# Reshaping a minibinder's interface with a DUF934 protein

The target is a DUF934 domain-containing protein from Sphingomonadales: MPLLDRNGWKEESFHIVAYEELDAALAAKAPGRKLGVRVPNDIHPKALAPVQDRLDLIAVAFPQYKDGRGFSLGRMLRQQGFEGTLRASGHILPDQFGFALHDGFDEVEIDEAQAARQPVEQWLHARALISESYQRTEDGPATIFEKRRAARAAA

The starting binder has 85 residues: RRIFIELYREGDRTFLHHASVEPLDDPDEGLPVHVIAGPRDIDEITPEDFELQPLFPDEPLSPEEEAELREAIAELLREILAALQ

A model of the two together, with the target as the first chain:
Amino acid sequence: MPLLDRNGWKEESFHIVAYEELDAALAAKAPGRKLGVRVPNDIHPKALAPVQDRLDLIAVAFPQYKDGRGFSLGRMLRQQGFEGTLRASGHILPDQFGFALHDGFDEVEIDEAQAARQPVEQWLHARALISESYQRTEDGPATIFEKRRAARAAA
Amino acid sequence: RRIFIELYREGDRTFLHHASVEPLDDPDEGLPVHVIAGPRDIDEITPEDFELQPLFPDEPLSPEEEAELREAIAELLREILAALQ
Repeated sequence: MPLLDRNGWKEESFHIVAYEELDAALAAKAPGRKLGVRVPNDIHPKALAPVQDRLDLIAVAFPQYKDGRGFSLGRMLRQQGFEGTLRASGHILPDQFGFALHDGFDEVEIDEAQAARQPVEQWLHARALISESYQRTEDGPATIFEKRRAARAAA
Repeated sequence: RRIFIELYREGDRTFLHHASVEPLDDPDEGLPVHVIAGPRDIDEITPEDFELQPLFPDEPLSPEEEAELREAIAELLREILAALQ
């Protein structure tokens, strides 16, 4: 599959395994070989925390254009300290490239049909789009997360 | 909780790309909710346009939880837009 970063098209340099094969791949990892894992966009990032220092790449799936959970997962992986290469793989549009980079992704992997329709210049142009992030931390009355925590404790 | 909103600008227009609501402390206590609204001009978006996607589909949002999340995101978005004026 075509692969690009902020500098344009590039070649694959990682040995990438399916998430279900990760434990075996870690046990068999040869010194000097870069190991990556493909993960679905609905895993909890904490599941990767025990092994993330041994991963050179995490490729997060983007299975449909309307399914943006991968952006949240990528940001959370960076927040928990993953420092390797983070890849968005699947159905991503050039307009989303700047957002992927802002969320901590280094690379985008798309199919050949999309690469043919959307030349690298569109992707490189989109990386320059200015994006701004806003956050608000709420610690007041019960939030959805606090209510769910209380419900689990009561059960 | 953390409400996160990502906007981008193209010329004179501002677009909403990404919003999410995330737990602060223990990720086992709650589920991030990803909102896909973009790219949508922020002058044309209503809270009913948000497509709420719980990160973990095994724990779906109730109608009450959806309404509360839509209002929380909309409230922050209104504050941001007011501050940009």

The binder's first strand pairs with target residues Glu132 to Arg136, and its helix lies against target Tyr134 and Arg136. Its other strands face a neighbouring patch that includes target Gly68, Phe71, Arg75 and Phe99.

All structures and binding effects here are computed predictions, not measurements. Each variant is compared with the baseline, the best design so far. Substitutions are always in the binder, and target residues are labelled as such.

## The second and third strands

The first variant has isoleucine in place of His17 and arginines in place of His18 and Glu22. Both histidines touch target Phe71, His17 also meets target Phe99, and Glu22 forms a salt bridge with target Arg75. The set is predicted to be damaging and is dropped. No reliable pose emerges, perhaps partly because Arg22 would repel its former partner.

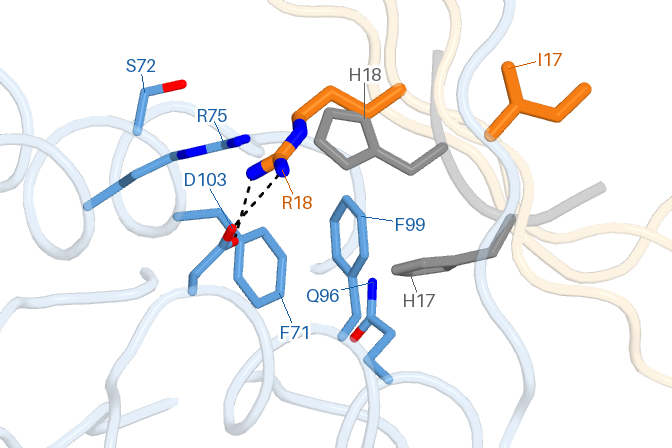
Arginine in place of His18 and isoleucine in place of His17 near target Phe71 and Phe99, with old side chains gray, new ones orange and target residues blue. The close-ups each come from a single predicted structure, whose polar contacts are dashed; a bond that most other predictions lack is treated as absent in the text.

Next come histidine in place of Ser20, proline in place of Leu31 and alanine in place of Leu76. Ser20 hydrogen-bonds to target Arg75, Leu31 grazes target Phe145, and Leu76 rests on target Arg136. The modelled interaction gets much stronger, making this the baseline. His20 lies against target Phe71, Ser72 and Arg75 and hydrogen-bonds to target Ser72 and Asp103. Ala76 meets target Tyr134, while Pro31 has no lasting contact. Nearby, His18 gains a hydrogen bond to target Asp103, and Glu22 to target Gln79. A polar ring plausibly fills this mixed pocket better than serine, though the substitutions share the credit.

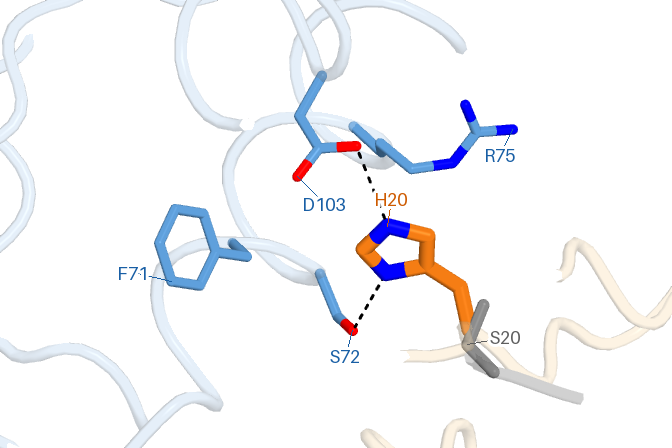
Histidine in place of Ser20, with target Phe71, Ser72, Arg75 and Asp103.

Another variant puts lysine in place of His17, which touches target Phe99, and isoleucine in place of Ala37, which has no stable contact. The pair is predicted to be advantageous and joins the baseline. Lys17 reaches target Gln96 as well as Phe99, so its length may help. Any contribution from Ile37 is probably indirect.

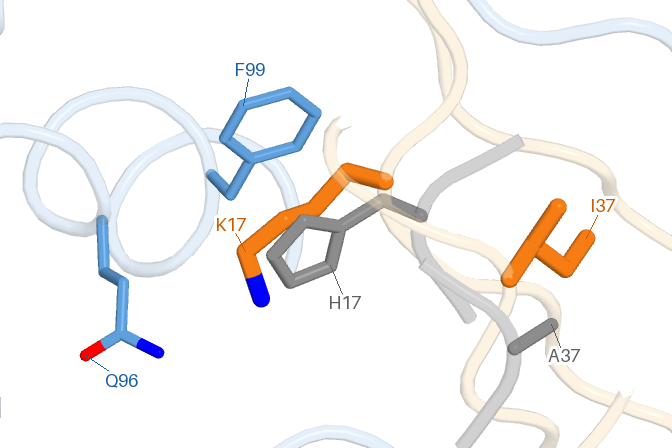
Lysine in place of His17 and isoleucine in place of Ala37, with target Gln96 and Phe99.

Tyrosines then go in place of His34 and Ala72. His34 hydrogen-bonds to target Ser72 and the backbone of target Gly68, while Ala72 skims target Arg136 and Glu138. The modelled interaction weakens, so neither stays. Tyr72 adds hydrogen bonds to the target backbone, but Tyr34 loses those histidine made, which may matter more.

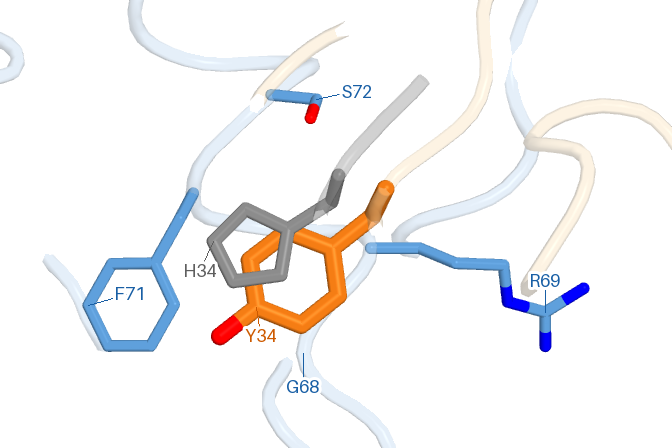
Tyrosine in place of His34, with target Gly68, Arg69, Phe71 and Ser72.

## The first strand and surrounding contacts

One variant combines histidine in place of Glu6, arginine in place of Glu22 and tyrosine in place of Glu64. Glu6 touches target Phe99 and His102 near the like-charged Asp103, Glu22 engages target Arg75 and Gln79, and Glu64 touches target Ile144. Predicted to be very damaging, it is discarded. His6 hydrogen-bonds to target Asp103, but Arg22 loses both partners and Tyr64 finds none. Those losses probably outweigh the relieved repulsion.

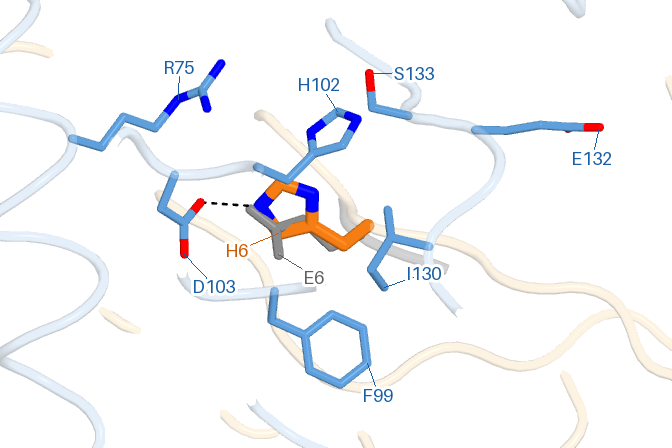
Histidine in place of Glu6 near target Phe99, His102 and Asp103, with the old binder laid onto the new pose.

Consider histidine in place of Arg2, glutamine in place of Asp28 and phenylalanine in place of Glu64. Arg2 brushes target Gln135 to Thr137, Asp28 forms a salt bridge with target Arg149, and Glu64 meets target Ile144. The modelled interaction becomes far weaker, and the baseline stands. No dependable pose remains to explain why, although neutral glutamine cannot preserve the salt bridge.

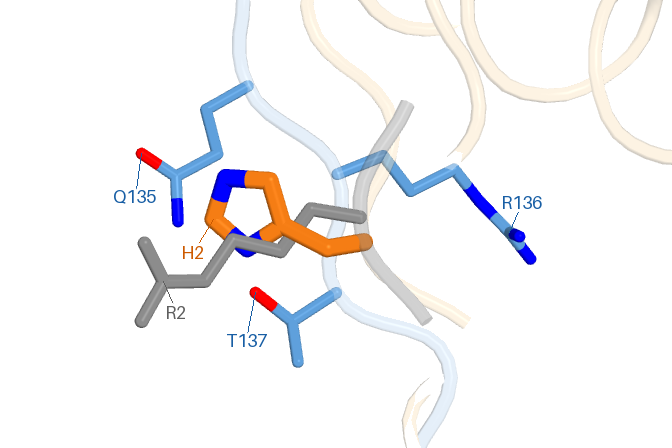
Histidine in place of Arg2 near target Gln135, Arg136 and Thr137, overlaid on the baseline pose.

Tyrosines in place of Ala19 and Glu29 follow, with tryptophan in place of Glu64. Ala19 grazes target Ser72, Glu29 grazes target Phe145, and Glu64 touches target Ile144. The trio is predicted to be severely damaging and is rejected. It yields no convincing pose, and the old contacts offer little explanation.

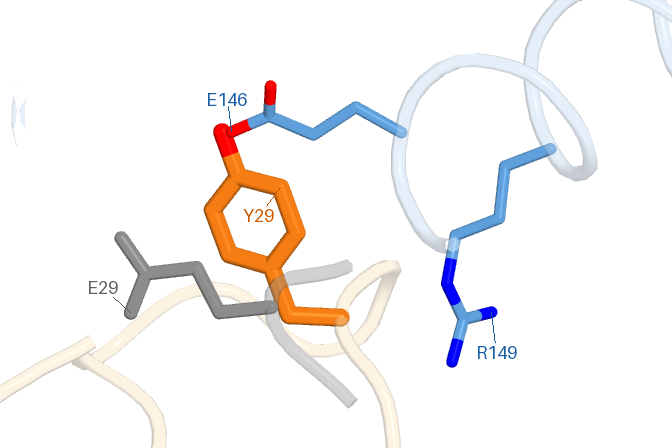
Tyrosine in place of Glu29 near target Glu146 and Arg149, overlaid on the baseline pose.

The next variant carries valine in place of Phe4, glutamine in place of Ile5 and tyrosine in place of Glu68. Phe4 lies against target Arg75 and Gln135, Ile5 pairs with the backbone of target Tyr134, and Glu68 hydrogen-bonds to that of target Ile144. The modelled interaction gets weaker, and the set is dropped. Val4 and Gln5 retain their contacts, while Tyr68 trades its hydrogen bond for one to target Glu138. Valine may cover less surface than phenylalanine, but the cause is unclear.

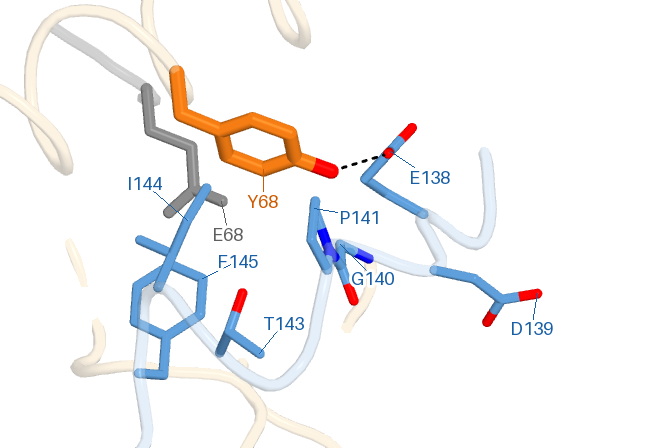
Tyrosine in place of Glu68, with target Glu138, Pro141, Ile144 and Phe145.

Now threonine goes in place of Glu6, asparagine in place of Glu22 and phenylalanine in place of His34. These positions contact target Phe99 and His102, target Arg75 and Gln79, and target Gly68 and Ser72, respectively. The combination is predicted to be damaging and is not kept. Thr6 retains only target Phe99, Asn22 disengages, and Phe34 packs without hydrogen bonding. As with tyrosine, a ring alone seems insufficient at position 34.

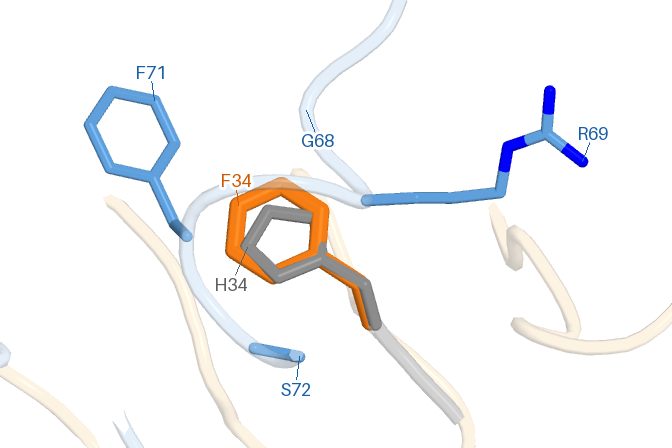
Phenylalanine in place of His34, with target Gly68, Arg69, Phe71 and Ser72.

## Around target Glu132 and Tyr134

Arginine in place of Leu7 is combined with methionine in place of Glu22 and glutamine in place of Glu79. Leu7 pairs with target Glu132, Glu22 engages target Arg75 and Gln79, and Glu79 hydrogen-bonds to target Tyr134 and forms a salt bridge with target Arg136. The modelled interaction weakens sharply, leaving the baseline unchanged. The pose is unresolved, plausibly because the acids facing both target arginines are gone.

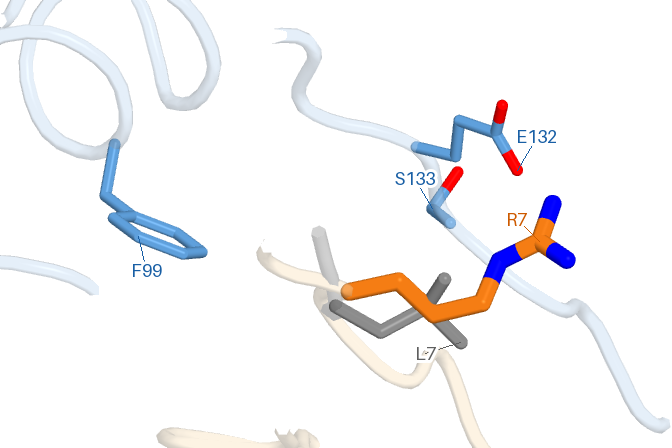
Arginine in place of Leu7 near target Phe99, Glu132 and Ser133, overlaid on the baseline pose.

Another set has methionine in place of Leu7 and valines in place of Leu16 and Ile80. Leu7 lies along target Glu132, Leu16 has no lasting contact, and Ile80 touches target Tyr134. These substitutions are predicted to be advantageous and are carried forward. Met7 keeps the backbone pairing and extends across target Ser133 and Tyr134, while the valines leave their contacts unchanged. Methionine's flexible chain may follow the target strand better.

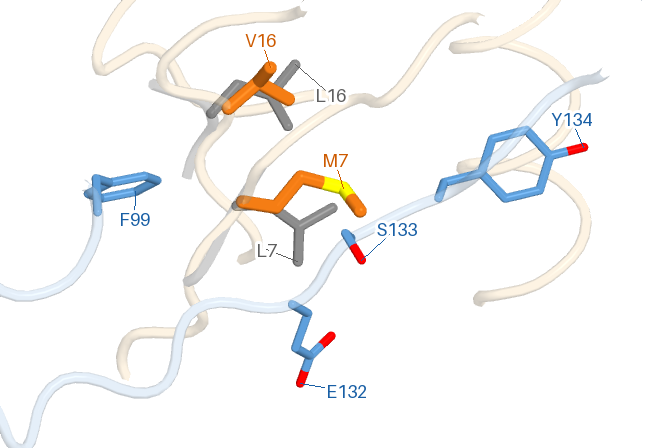
Methionine in place of Leu7 and valine in place of Leu16, with target Phe99, Glu132, Ser133 and Tyr134.

Then come leucine in place of Phe4, arginine in place of Glu6 and phenylalanine in place of Ala19. Phe4 rests on target Arg75 and Gln135, Glu6 sits near target Asp103, and Ala19 skims target Ser72. The modelled interaction gets weaker, so the baseline stays. Arg6 forms a salt bridge with target Asp103 but approaches the like-charged Arg75. Leu4 and Phe19 make only glancing contact, and His18 and His20 each lose a hydrogen bond. The new bridge apparently cannot repay these costs.

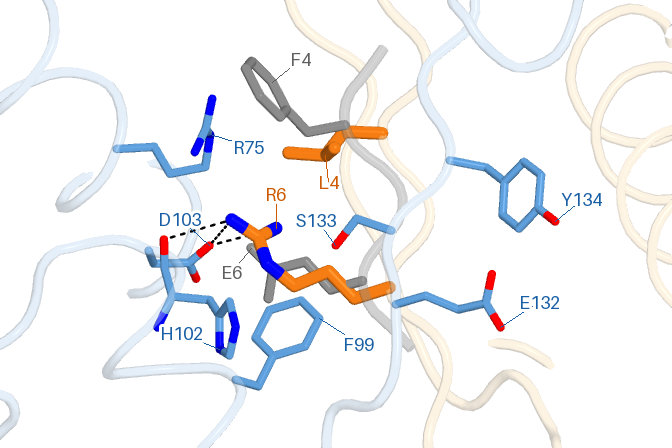
Arginine in place of Glu6 and leucine in place of Phe4, with target Arg75, Phe99, His102 and Asp103.

Isoleucines go in place of Met7 and Val80, with proline in place of Leu24. Met7 spans target Glu132 to Tyr134, Val80 touches target Tyr134, and Leu24 brushes target Thr137. This variant is predicted to be highly damaging and is set aside. Ile7 reaches only target Glu132, Ile80 keeps its contact, and Pro24 has none. The pose shifts, breaking Arg1's salt bridge with target Glu138. Branching at position 7 or a stiffer loop could be responsible.

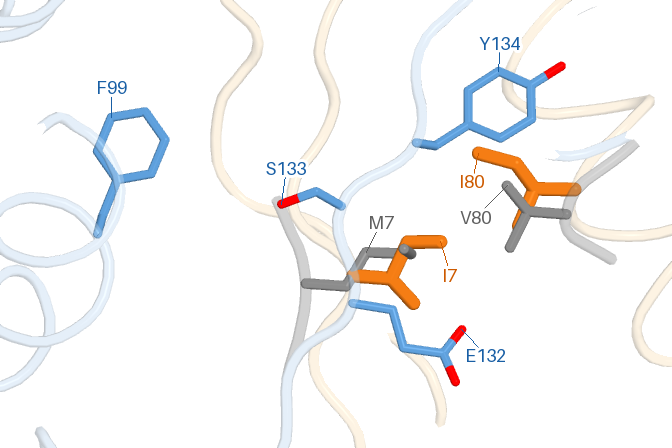
Isoleucines in place of Met7 and Val80, with target Phe99, Glu132, Ser133 and Tyr134.

## The fourth strand, aromatic patch and loops

Tyrosine in place of Gln53 comes with isoleucine in place of Glu59. Gln53 hydrogen-bonds to the backbone of target Lys66 and Gly68, while Glu59 grazes target His44. The modelled interaction gets much weaker, and neither is retained. Both new residues lack stable contacts, suggesting that glutamine's amide helps anchor this edge.

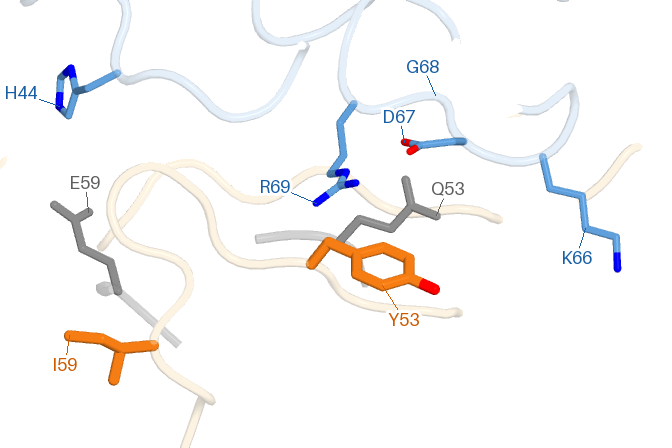
Tyrosine in place of Gln53 and isoleucine in place of Glu59, with target His44, Lys66, Gly68 and Arg69.

A further variant has tryptophans in place of Tyr8 and Glu79 and valine in place of His18. Tyr8 touches target Phe99, His18 meets target Phe71, Phe99 and Asp103, and Glu79 engages target Tyr134 and Arg136. It is predicted to be very damaging and is dropped. No credible pose forms, possibly because Val18 and Trp79 cannot reproduce the polar contacts.

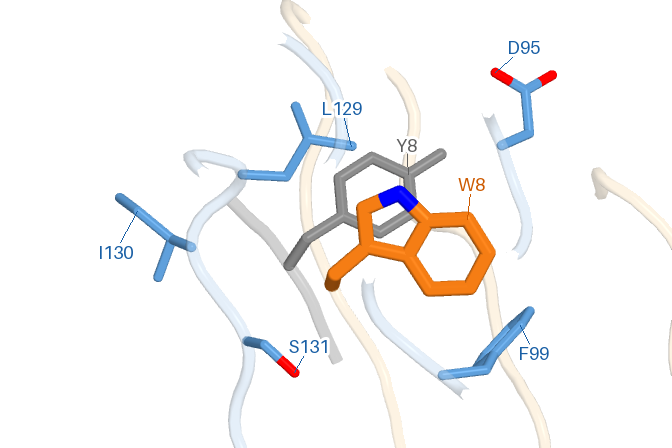
Tryptophan in place of Tyr8, with target Asp95, Phe99 and Ile130.

Next are histidine in place of Asp26, alanine in place of Pro54 and methionine in place of Glu64. The old residues only brush target Arg149, Arg69 and Ile144, respectively. The modelled interaction becomes far weaker, and the baseline holds. The pose is uncertain, and such light contacts do not explain the loss.

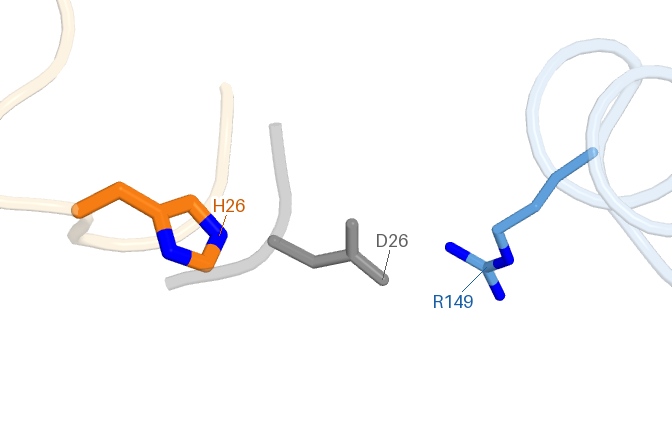
Histidine in place of Asp26 near target Arg149, overlaid on the baseline pose.

## What the target asks of a binder

The best design, predicted to bind much more strongly than the start, is: RRIFIEMYREGDRTFVKHAHVEPLDDPDEGPPVHVIIGPRDIDEITPEDFELQPLFPDEPLSPEEEAELREAIAEALREVLAALQ

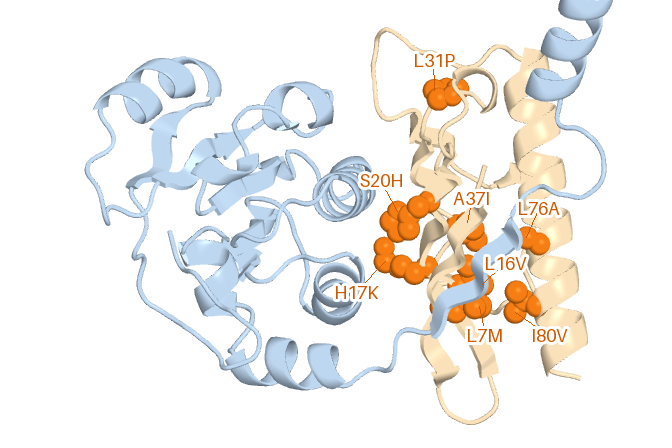
The whole final complex, with the target pale blue, the binder pale orange and side chains that differ from the start as orange spheres.

The predictions favor a first strand paired with target Glu132 to Glu138, carrying phenylalanine at position 4 and flexible methionine at 7. Around target Phe71 and Phe99, they favor long-chained Lys17 and histidines at 18, 20 and 34 that both pack and hydrogen-bond. Gln53 supplies an amide for the target backbone, acidic Glu22, Asp28 and Glu79 meet target arginines, and small Ala76 and Val80 suit the helix face.

They disfavor removing those acids or trading hydrogen-bonding side chains for mere bulk. Every variant replacing Glu6 or Glu64 also fares worse, despite Glu6's acidic neighbour and Glu64's modest contact. Because substitutions always come in groups, each single-position preference remains an inference.